NH(3)-dependent NAD(+) synthetase catalyses the last step of NAD+ biosynthesis. The site considered here comprises a helix bearing both charged and nonpolar side chains, together with a neighbouring strand, loops and the start of another helix.

The target sequence is: MKTEYYRLVDELRNFFRRVHHKKAVLGVSGGVDSAVVLKLCCDALSPKNVTALIMPELGLTQKQNIEDGLMIARKFKVKAVQVPINPYLEAFSSLAWKQSKVALMNIKSRIRAVLLYNYANSNNALVVGTSNKSEILLGYGTKYGDLACDVLPIGDLLKTQIYEMARFLAIPEPIIRKRPSAELTVGQTDEADLGASYAKLDGILRKVLLDEKLNKKDNLVKKTLQRMERNKHKRESPPILELK

The starting design is a 65-residue, three-helix minibinder: GPTDKDIRDEVRGVSVTTDLADGMTDEQVIAKAKRDWPDATEAEIRADLAAARTFLVARGILKDQ

A model of the two together, with the target as the first chain:
């Protein structure tokens, strides 16, 4: 992972140089993906040019995740700003239409995107995303929410590769061992939502990426391919209807 | 950069704020913080609690007393 890590540091530094920006802002959840991205940003840009937004839903977000997010940001000498999303959620509690459960979950991710871009615009920073390749391929994320960003430093890494990189970086083991969760509802985990472990899912995804044969009679393989196809639109720009 | 103590103090502040927002009483928050941060004085924990209340009231998460 050392070679891959420092290559990503160099690519991130070159990207910021090309677009004439020095400062980065990202959401730091206390999970492993944001911890790895935070370290990447520090090595590419210097800690003084990086800001962590810690955006809990108080009453839902696990206290340990808030504490770990603050701890890791401060250990990397990064400015951390706590912005509970509760007041902004309240503004969306009553609309002219009945809101579905999916809409109520997704608005949380979209509020966080709004906070990130407002900070970025106010401070001449870019929004750095924390989505990995497994999430992108599976479409596991909120369109124009946690998927909204200016650059994805770990978007070419499967979730299982993120764990390897986190250990190389000496990210604290309690952060690495957490079950992945978007924390949009009580008790939610990624693997429960996806119906399998990332180890199993990434095994399938590697074969897709390498154009290797898959056992299409296997139920998990079928569901995974269907999920990838169903969510393809999250990986693409809006279609432009051509007049020619 | 921040010392280890600075980080512990900041994390304790976040912990106190979260517990208060979750509906714990002042006494429950203080007792829990004493167990979780044995190096912190009661005066430090009470300062955290006061700051936490100001923070949460300013954001409409708690009501003024």
């Amino acid at each position: 992972m050392k070679t891959e890590y420092y290559r990503l540091v160099d690519e991130l530094r070159n990207f910021f140089r090309r677009v004439h920006h020095k400062k980065a802002v990202l959401g730091v959840s206390g999970g492993v993906d944001s911890a790895v991205v935070l370290k990447l940003c520090c090595d590419a840009l210097s800690p003084k040019n990086v800001t962590a937004l810690i955006m809990p839903e108080l009453g839902l977000t696990q206290k340990q995740n808030i504490e770990d997010g603050l701890m890791i940001a401060r250990k990397f000498k990064v400015k951390a700003v706590q912005v509970p999303i509760n007041p902004y959620l309240e503004a969306f509690s009553s609309l002219a239409w009945k809101q579905s459960k999916v809409a109520l979950m997704n608005i949380k991710s979209r509020i966080r995107a709004v906070l990130l871009y407002n900070y970025a615009n106010s401070n001449n920073a870019l929004v750095v995303g924390t989505s990995n390749k497994s999430e992108i391929l599976l479409g596991y994320g909120t369109k124009y929410g946690d998927l909204a960003c200016d650059v994805l430093p770990i978007g070419d890494l499967l979730k299982t590769q993120i764990y390897e990189m986190a250990r190389f970086l000496a990210i604290p083991e309690p952060i690495i061992r957490k079950r992945p969760s978007a924390e949009l509802t009580v008790g939610q985990t990624d693997e429960a939502d996806l119906g399998a472990s990332y180890a199993k899912l990434d095994g399938i995804l590697r074969k897709v990426l390498l154009d290797e044969k898959l056992n299409k009679k296997d139920n998990l393989v079928k569901k995974t391919l269907q999920r990838m196809e169903r969510n393809k639109h999250k990986r693409e720009s809006p279609p432009i209807l051509e007049l020619k | 950069g921040p010392t280890d103590k600075d980080i512990r103090d900041e994390v304790r502040g976040v912990s106190v704020t979260t517990d208060l927002a979750d509906g714990m009483t002042d006494e429950q928050v203080i007792a829990k913080a004493k167990r979780d941060w044995p190096d912190a004085t009661e005066a430090e924990i009470r300062a955290d609690l006061a700051a936490a209340r100001t923070f949460l009231v300013a954001r409409g998460i708690l009501k003024d007393q």

All structures and binding effects described here are computed, not measured.

The binder's first helix lays Ile7, Val11 and Val14 against a target patch around Ile66, Leu70 and Met71. On either side, binder Glu10 and Asp19 form salt bridges with target Arg74 and Lys63, respectively. Each candidate is made from the best design so far, the incumbent, and judged against it.

The first candidate is K32L+I61R. Binder Lys32, in helix 2, lies near the like charge of target Lys63, while Ile61, in the tail loop, rests on target Pro84 and Asn86. With these swaps applied, predicted binding is greatly reduced. No reliable bound arrangement emerges. Arginine may suit the proline surface poorly, although either swap could be responsible.

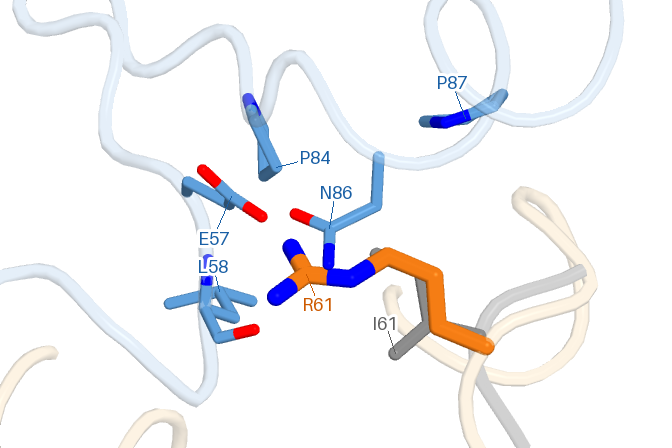
I61R overlaid on the earlier pose near target Leu58, Pro84 and Asn86, with the old side chain gray, the new one orange and target residues blue. Throughout, dashed lines are the polar contacts of just the one model drawn; only those that persist from model to model count as bonds in the text.

In D22E+D36Q, binder Asp22 of helix 1 starts out hydrogen-bonded to the backbone of target Gly59, and Asp36 of helix 2 has no stable partner. Computed binding strength seems higher than for the incumbent, and both swaps are kept. Glu22 lies against Gly59, while Gln36 hydrogen-bonds to target Lys63 and Glu67. An amide can both accept and donate hydrogen bonds, which plausibly suits this oppositely charged pair.

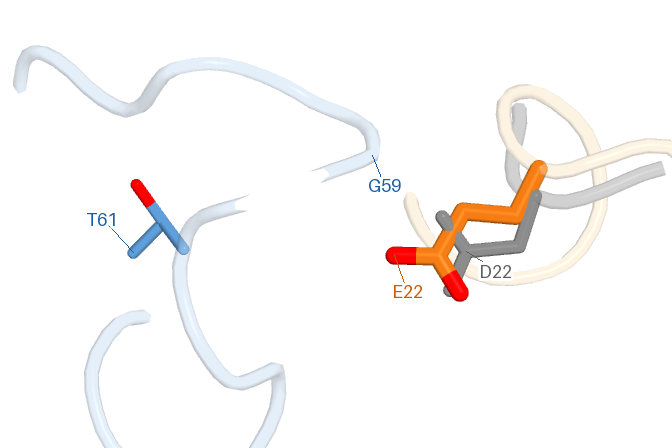
D22E beside target Gly59 and Thr61.

V11F+E22Q alters two helix 1 residues: Val11, nestled among target Glu67, Leu70 and Met71, and Glu22, against target Gly59. With the pair introduced, modelled affinity falls sharply. The binder cannot be placed with confidence, perhaps because a phenyl ring overfills the space that valine occupies.

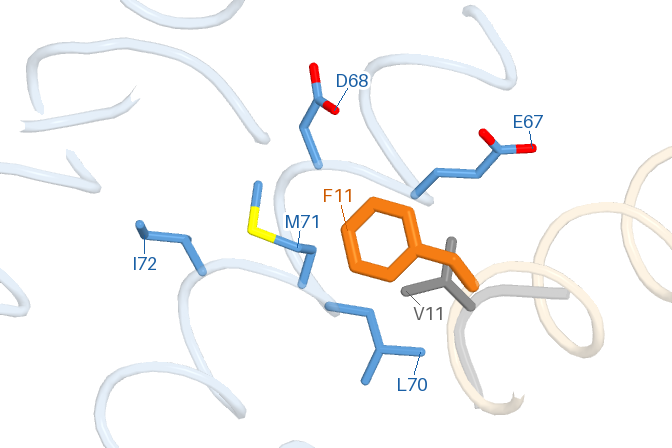
V11F overlaid on the earlier pose near target Glu67, Leu70 and Met71.

E22A+I61S shortens binder Glu22, on target Gly59, and binder Ile61, which now covers target Pro84, Asn86 and Pro87. Carrying these swaps, the binder is predicted to be severely impaired in binding. Its position becomes uncertain, possibly because both smaller side chains give up packing surface.

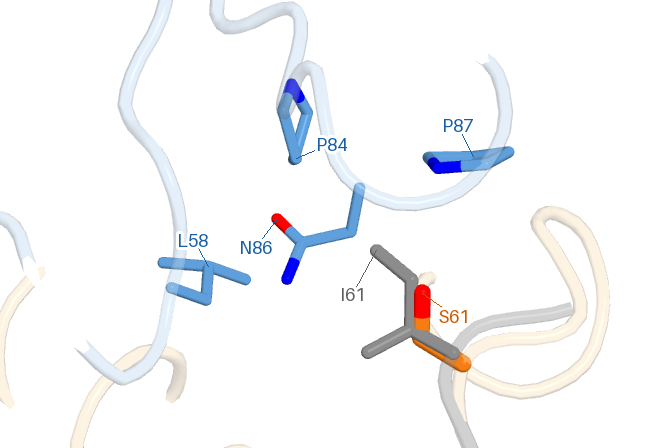
I61S overlaid on the earlier pose near target Pro84, Asn86 and Pro87.

E10D+Q36E changes binder Glu10, the salt-bridge partner of target Arg74, and binder Gln36, which bonds to target Lys63 and Glu67. Put simply, the pair is expected to make the binder stick far less tightly. No dependable complex is found. Aspartate may fall short of the arginine, and a restored acid at position 36 may repel Glu67.

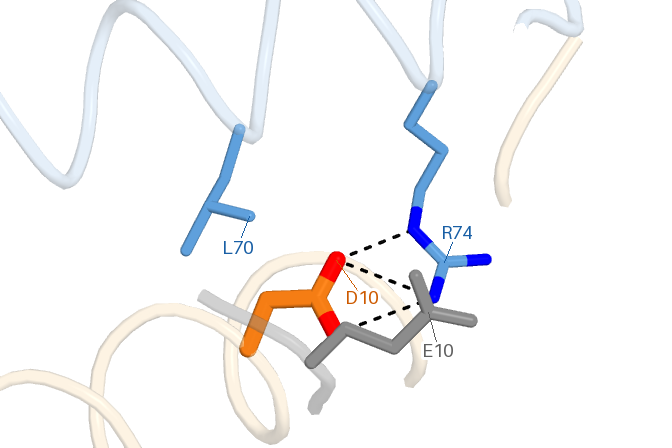
E10D beside target Leu70 and Arg74.

T18V+L56E replaces Thr18 of helix 1, which leans on target Lys63, and Leu56 of helix 3, which grazes target Leu58. With both applied, modelled binding is much reduced. The binding geometry is unresolved. A charge beside nonpolar Leu58 could be costly, but this candidate alone cannot separate the two swaps.

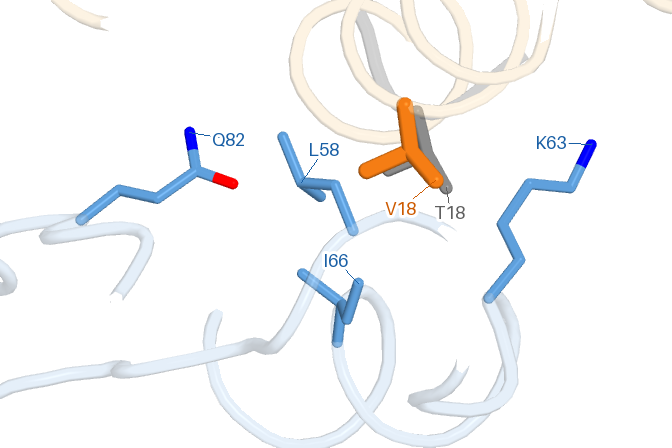
T18V overlaid on the earlier pose near target Leu58, Lys63 and Ile66.

K32D+R35A removes two positive charges from helix 2: Lys32, near target Lys63, and Arg35, which has no lasting target contact. Predicted binding strength is higher than for the incumbent, which this candidate replaces. Neither new residue holds a steady contact, and binder Ser15 stops packing against Lys63. Relief of charge repulsion is a reasonable inference. K32L also removed that charge, which casts suspicion on its companion, I61R.

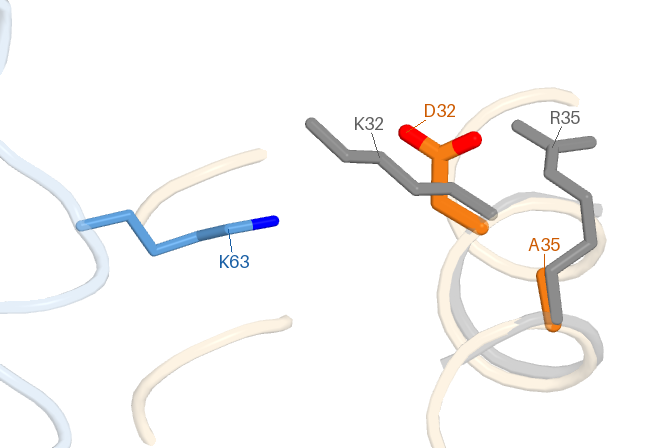
K32D+R35A with target Lys63.

D6E+T18V+E44Q again changes binder Thr18, against target Lys63, along with Asp6 in helix 1 and Glu44 in helix 3, neither of which steadily engages the target. With these introduced, computed affinity rises, and all three are carried forward. Val18 still meets Lys63, Glu6 and Gln44 find no stable partner, and binder Gln36 loses its bond to target Glu67. Valine may suit the lysine's hydrocarbon stem, though its contribution is not isolated. Its acceptance here points to L56E as the likelier cause of the earlier loss.

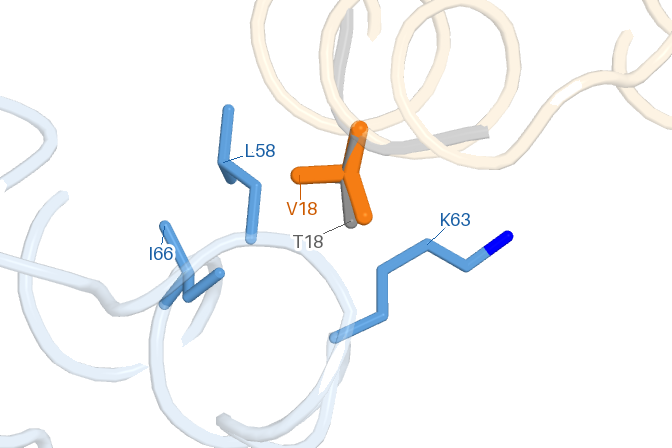
T18V among target Leu58, Lys63 and Ile66.

P2I+E10R concerns two neighbours of target Arg74: Pro2 in the binder's opening loop rests against it, and Glu10 pairs with its charge. Carrying both swaps, the binder is heavily impaired in predicted binding. No convincing placement results, probably because an attraction to Arg74 becomes a repulsion.

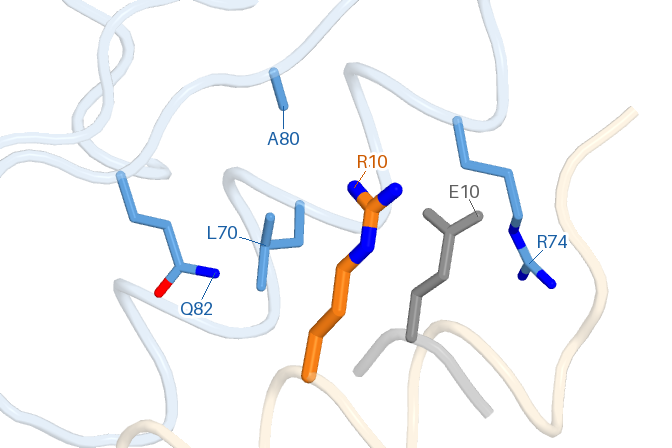
E10R near target Leu70, Arg74 and Gln82.

P2A+I7E replaces binder Pro2, on target Arg74, and Ile7 of helix 1, which lies across target Met71, Arg74 and Lys75. In short, the modelled binder sticks much less tightly. It has no well-defined seat on the target. Despite the basic residues nearby, position 7 seems to need nonpolar contact with the methionine and the stems of those charged side chains.

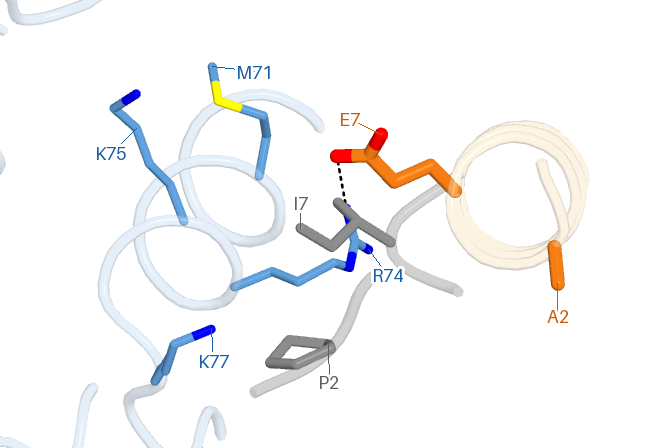
P2A+I7E near target Met71, Arg74 and Lys75.

P2D+I7Y+D19P changes the same two residues at target Arg74, plus binder Asp19, which is salt-bridged to target Lys63. With the three applied, binding is expected to be greatly reduced. The complex cannot be modelled reliably. Proline forfeits the salt bridge and may distort helix 1, while tyrosine may crowd target Met71.

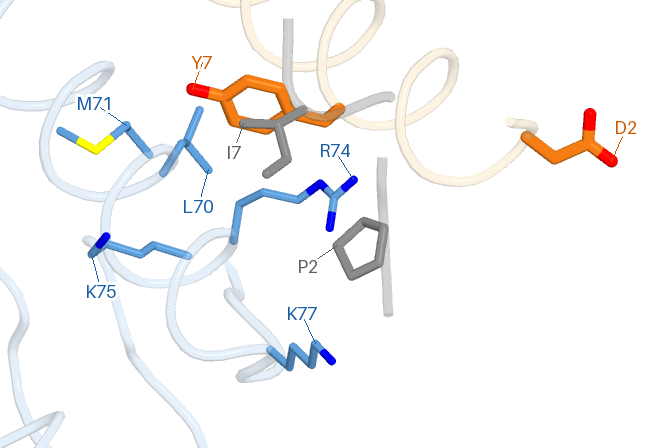
P2D+I7Y near target Met71, Arg74 and Lys77.

In G1R+V11E, the binder's terminal Gly1 only brushes target Lys77, whereas Val11 sits against target Glu67, Leu70 and Met71. With these swaps introduced, predicted affinity drops steeply. No trustworthy arrangement appears. Burying a carboxylate beside Glu67 is the likely penalty, and together with V11F this suggests a need for a compact nonpolar residue.

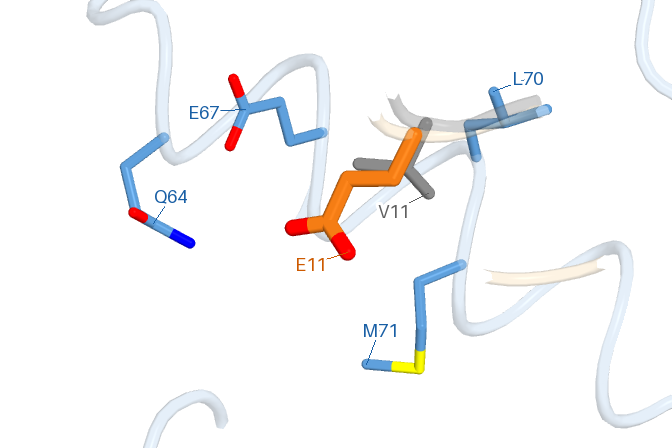
V11E overlaid on the earlier pose near target Glu67, Leu70 and Met71.

D19E+E22Y enlarges binder Asp19, paired with target Lys63, and binder Glu22, which now both touches target Gly59 and bonds to its backbone. Carrying the pair, the binder is computed to bind far more weakly than the incumbent. Yet Glu19 keeps the salt bridge, Tyr22 covers target Leu58 and Gly59 and bonds to the Thr61 backbone, and binder Arg59 reaches target Pro84. Apart from the lost Gly59 hydrogen bond, the contacts offer little explanation.

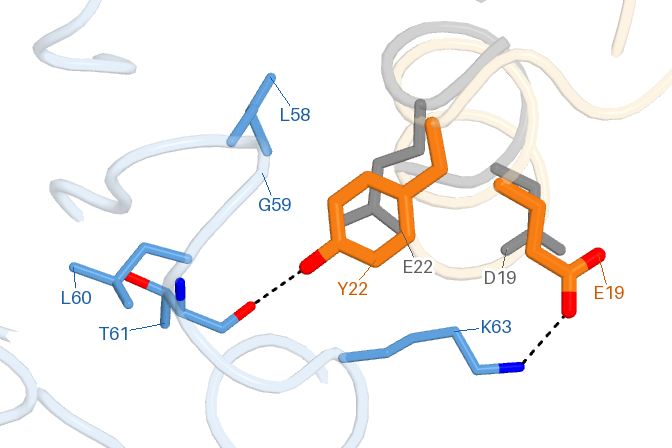
D19E+E22Y near target Leu58, Gly59, Thr61 and Lys63.

T17L+V29I involves Thr17 in helix 1 and Val29 in helix 2, neither in regular contact with the target. Put simply, these swaps are predicted to make the binder stick more tightly, and the candidate becomes the incumbent. Leu17 skims target Leu58, while Ile29 makes no lasting contact. Binder Val18 gains contact with target Ile66, and binder Asp32 loses a salt bridge to target Lys63 that it had picked up in the previous incumbent. The larger nonpolar residues may help indirectly, by adjusting how helix 1 sits.

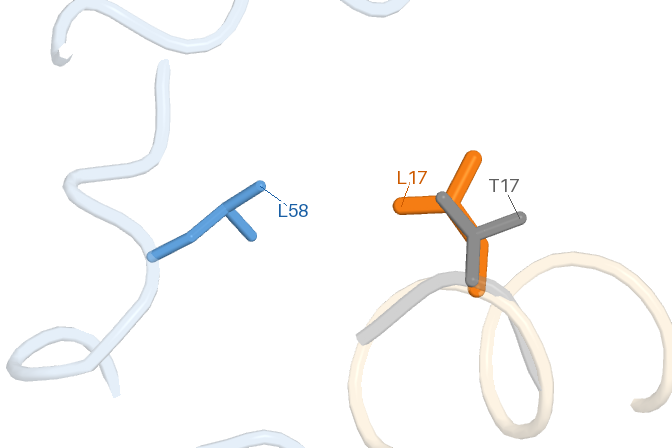
T17L beside target Leu58.

E22Y+I61P replaces binder Glu22, bonded to the target's Gly59 backbone, and binder Ile61, which spans target Leu58, Pro84, Asn86 and Pro87. Modelled binding strength is far lower than for the incumbent. Tyr22 lies on Leu58 and Gly59 and bonds to the backbones of target Gly59 and Thr61, but Pro61 retains only Leu58 and Asn86. Losing contact with both target prolines may explain the decline, though tyrosine, present in both this candidate and D19E+E22Y, remains suspect.

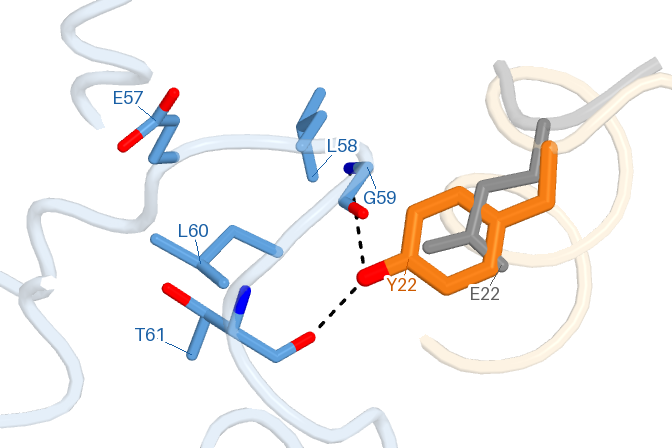
E22Y near target Leu58, Gly59 and Thr61.

The best design overall is therefore the T17L+V29I candidate, which carries D6E+T17L+T18V+D22E+V29I+K32D+R35A+D36Q+E44Q relative to the start. Its predicted binding is far better than the starting design's, and its interface is modelled with confidence.

Its sequence is: GPTDKEIRDEVRGVSVLVDLAEGMTDEQIIADAKAQWPDATEAQIRADLAAARTFLVARGILKDQ

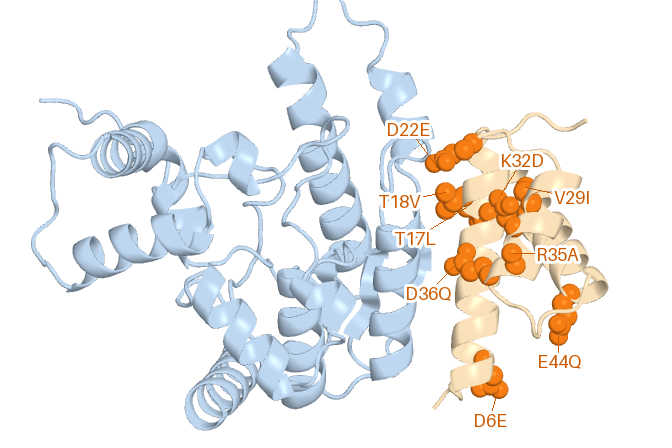
The final complex, with the target pale blue, the binder pale orange and side chains that differ from the start as orange spheres.

For this target, the predictions favor a binder helix with a compact aliphatic face: Ile7, Val11, Val14 and Val18 against target Met71, Leu70 and Ile66. Polar anchors border that face, with binder Glu10 reaching target Arg74, Asp19 pairing with target Lys63, Ser15 bonding to target Lys63 and Glu67, and Glu22 meeting the target's Gly59 backbone. Binder Pro2 and Ala21 add packing on target Arg74 and Leu58, while nonpolar Phe55 and Ile61 cover the region around target Pro84. Helix 2 appears best without positive charge near target Lys63 and with a neutral amide at position 36.

Because the swaps come in groups, the cautions are inferences. The predictions disfavor charged or aromatic residues at binder positions 7 and 11, a shorter acid or a base at 10, proline or glutamate at 19, and an acid at 56. They likewise weigh against alanine, glutamine or tyrosine at 22, and against giving up isoleucine at 61 for arginine, serine or proline.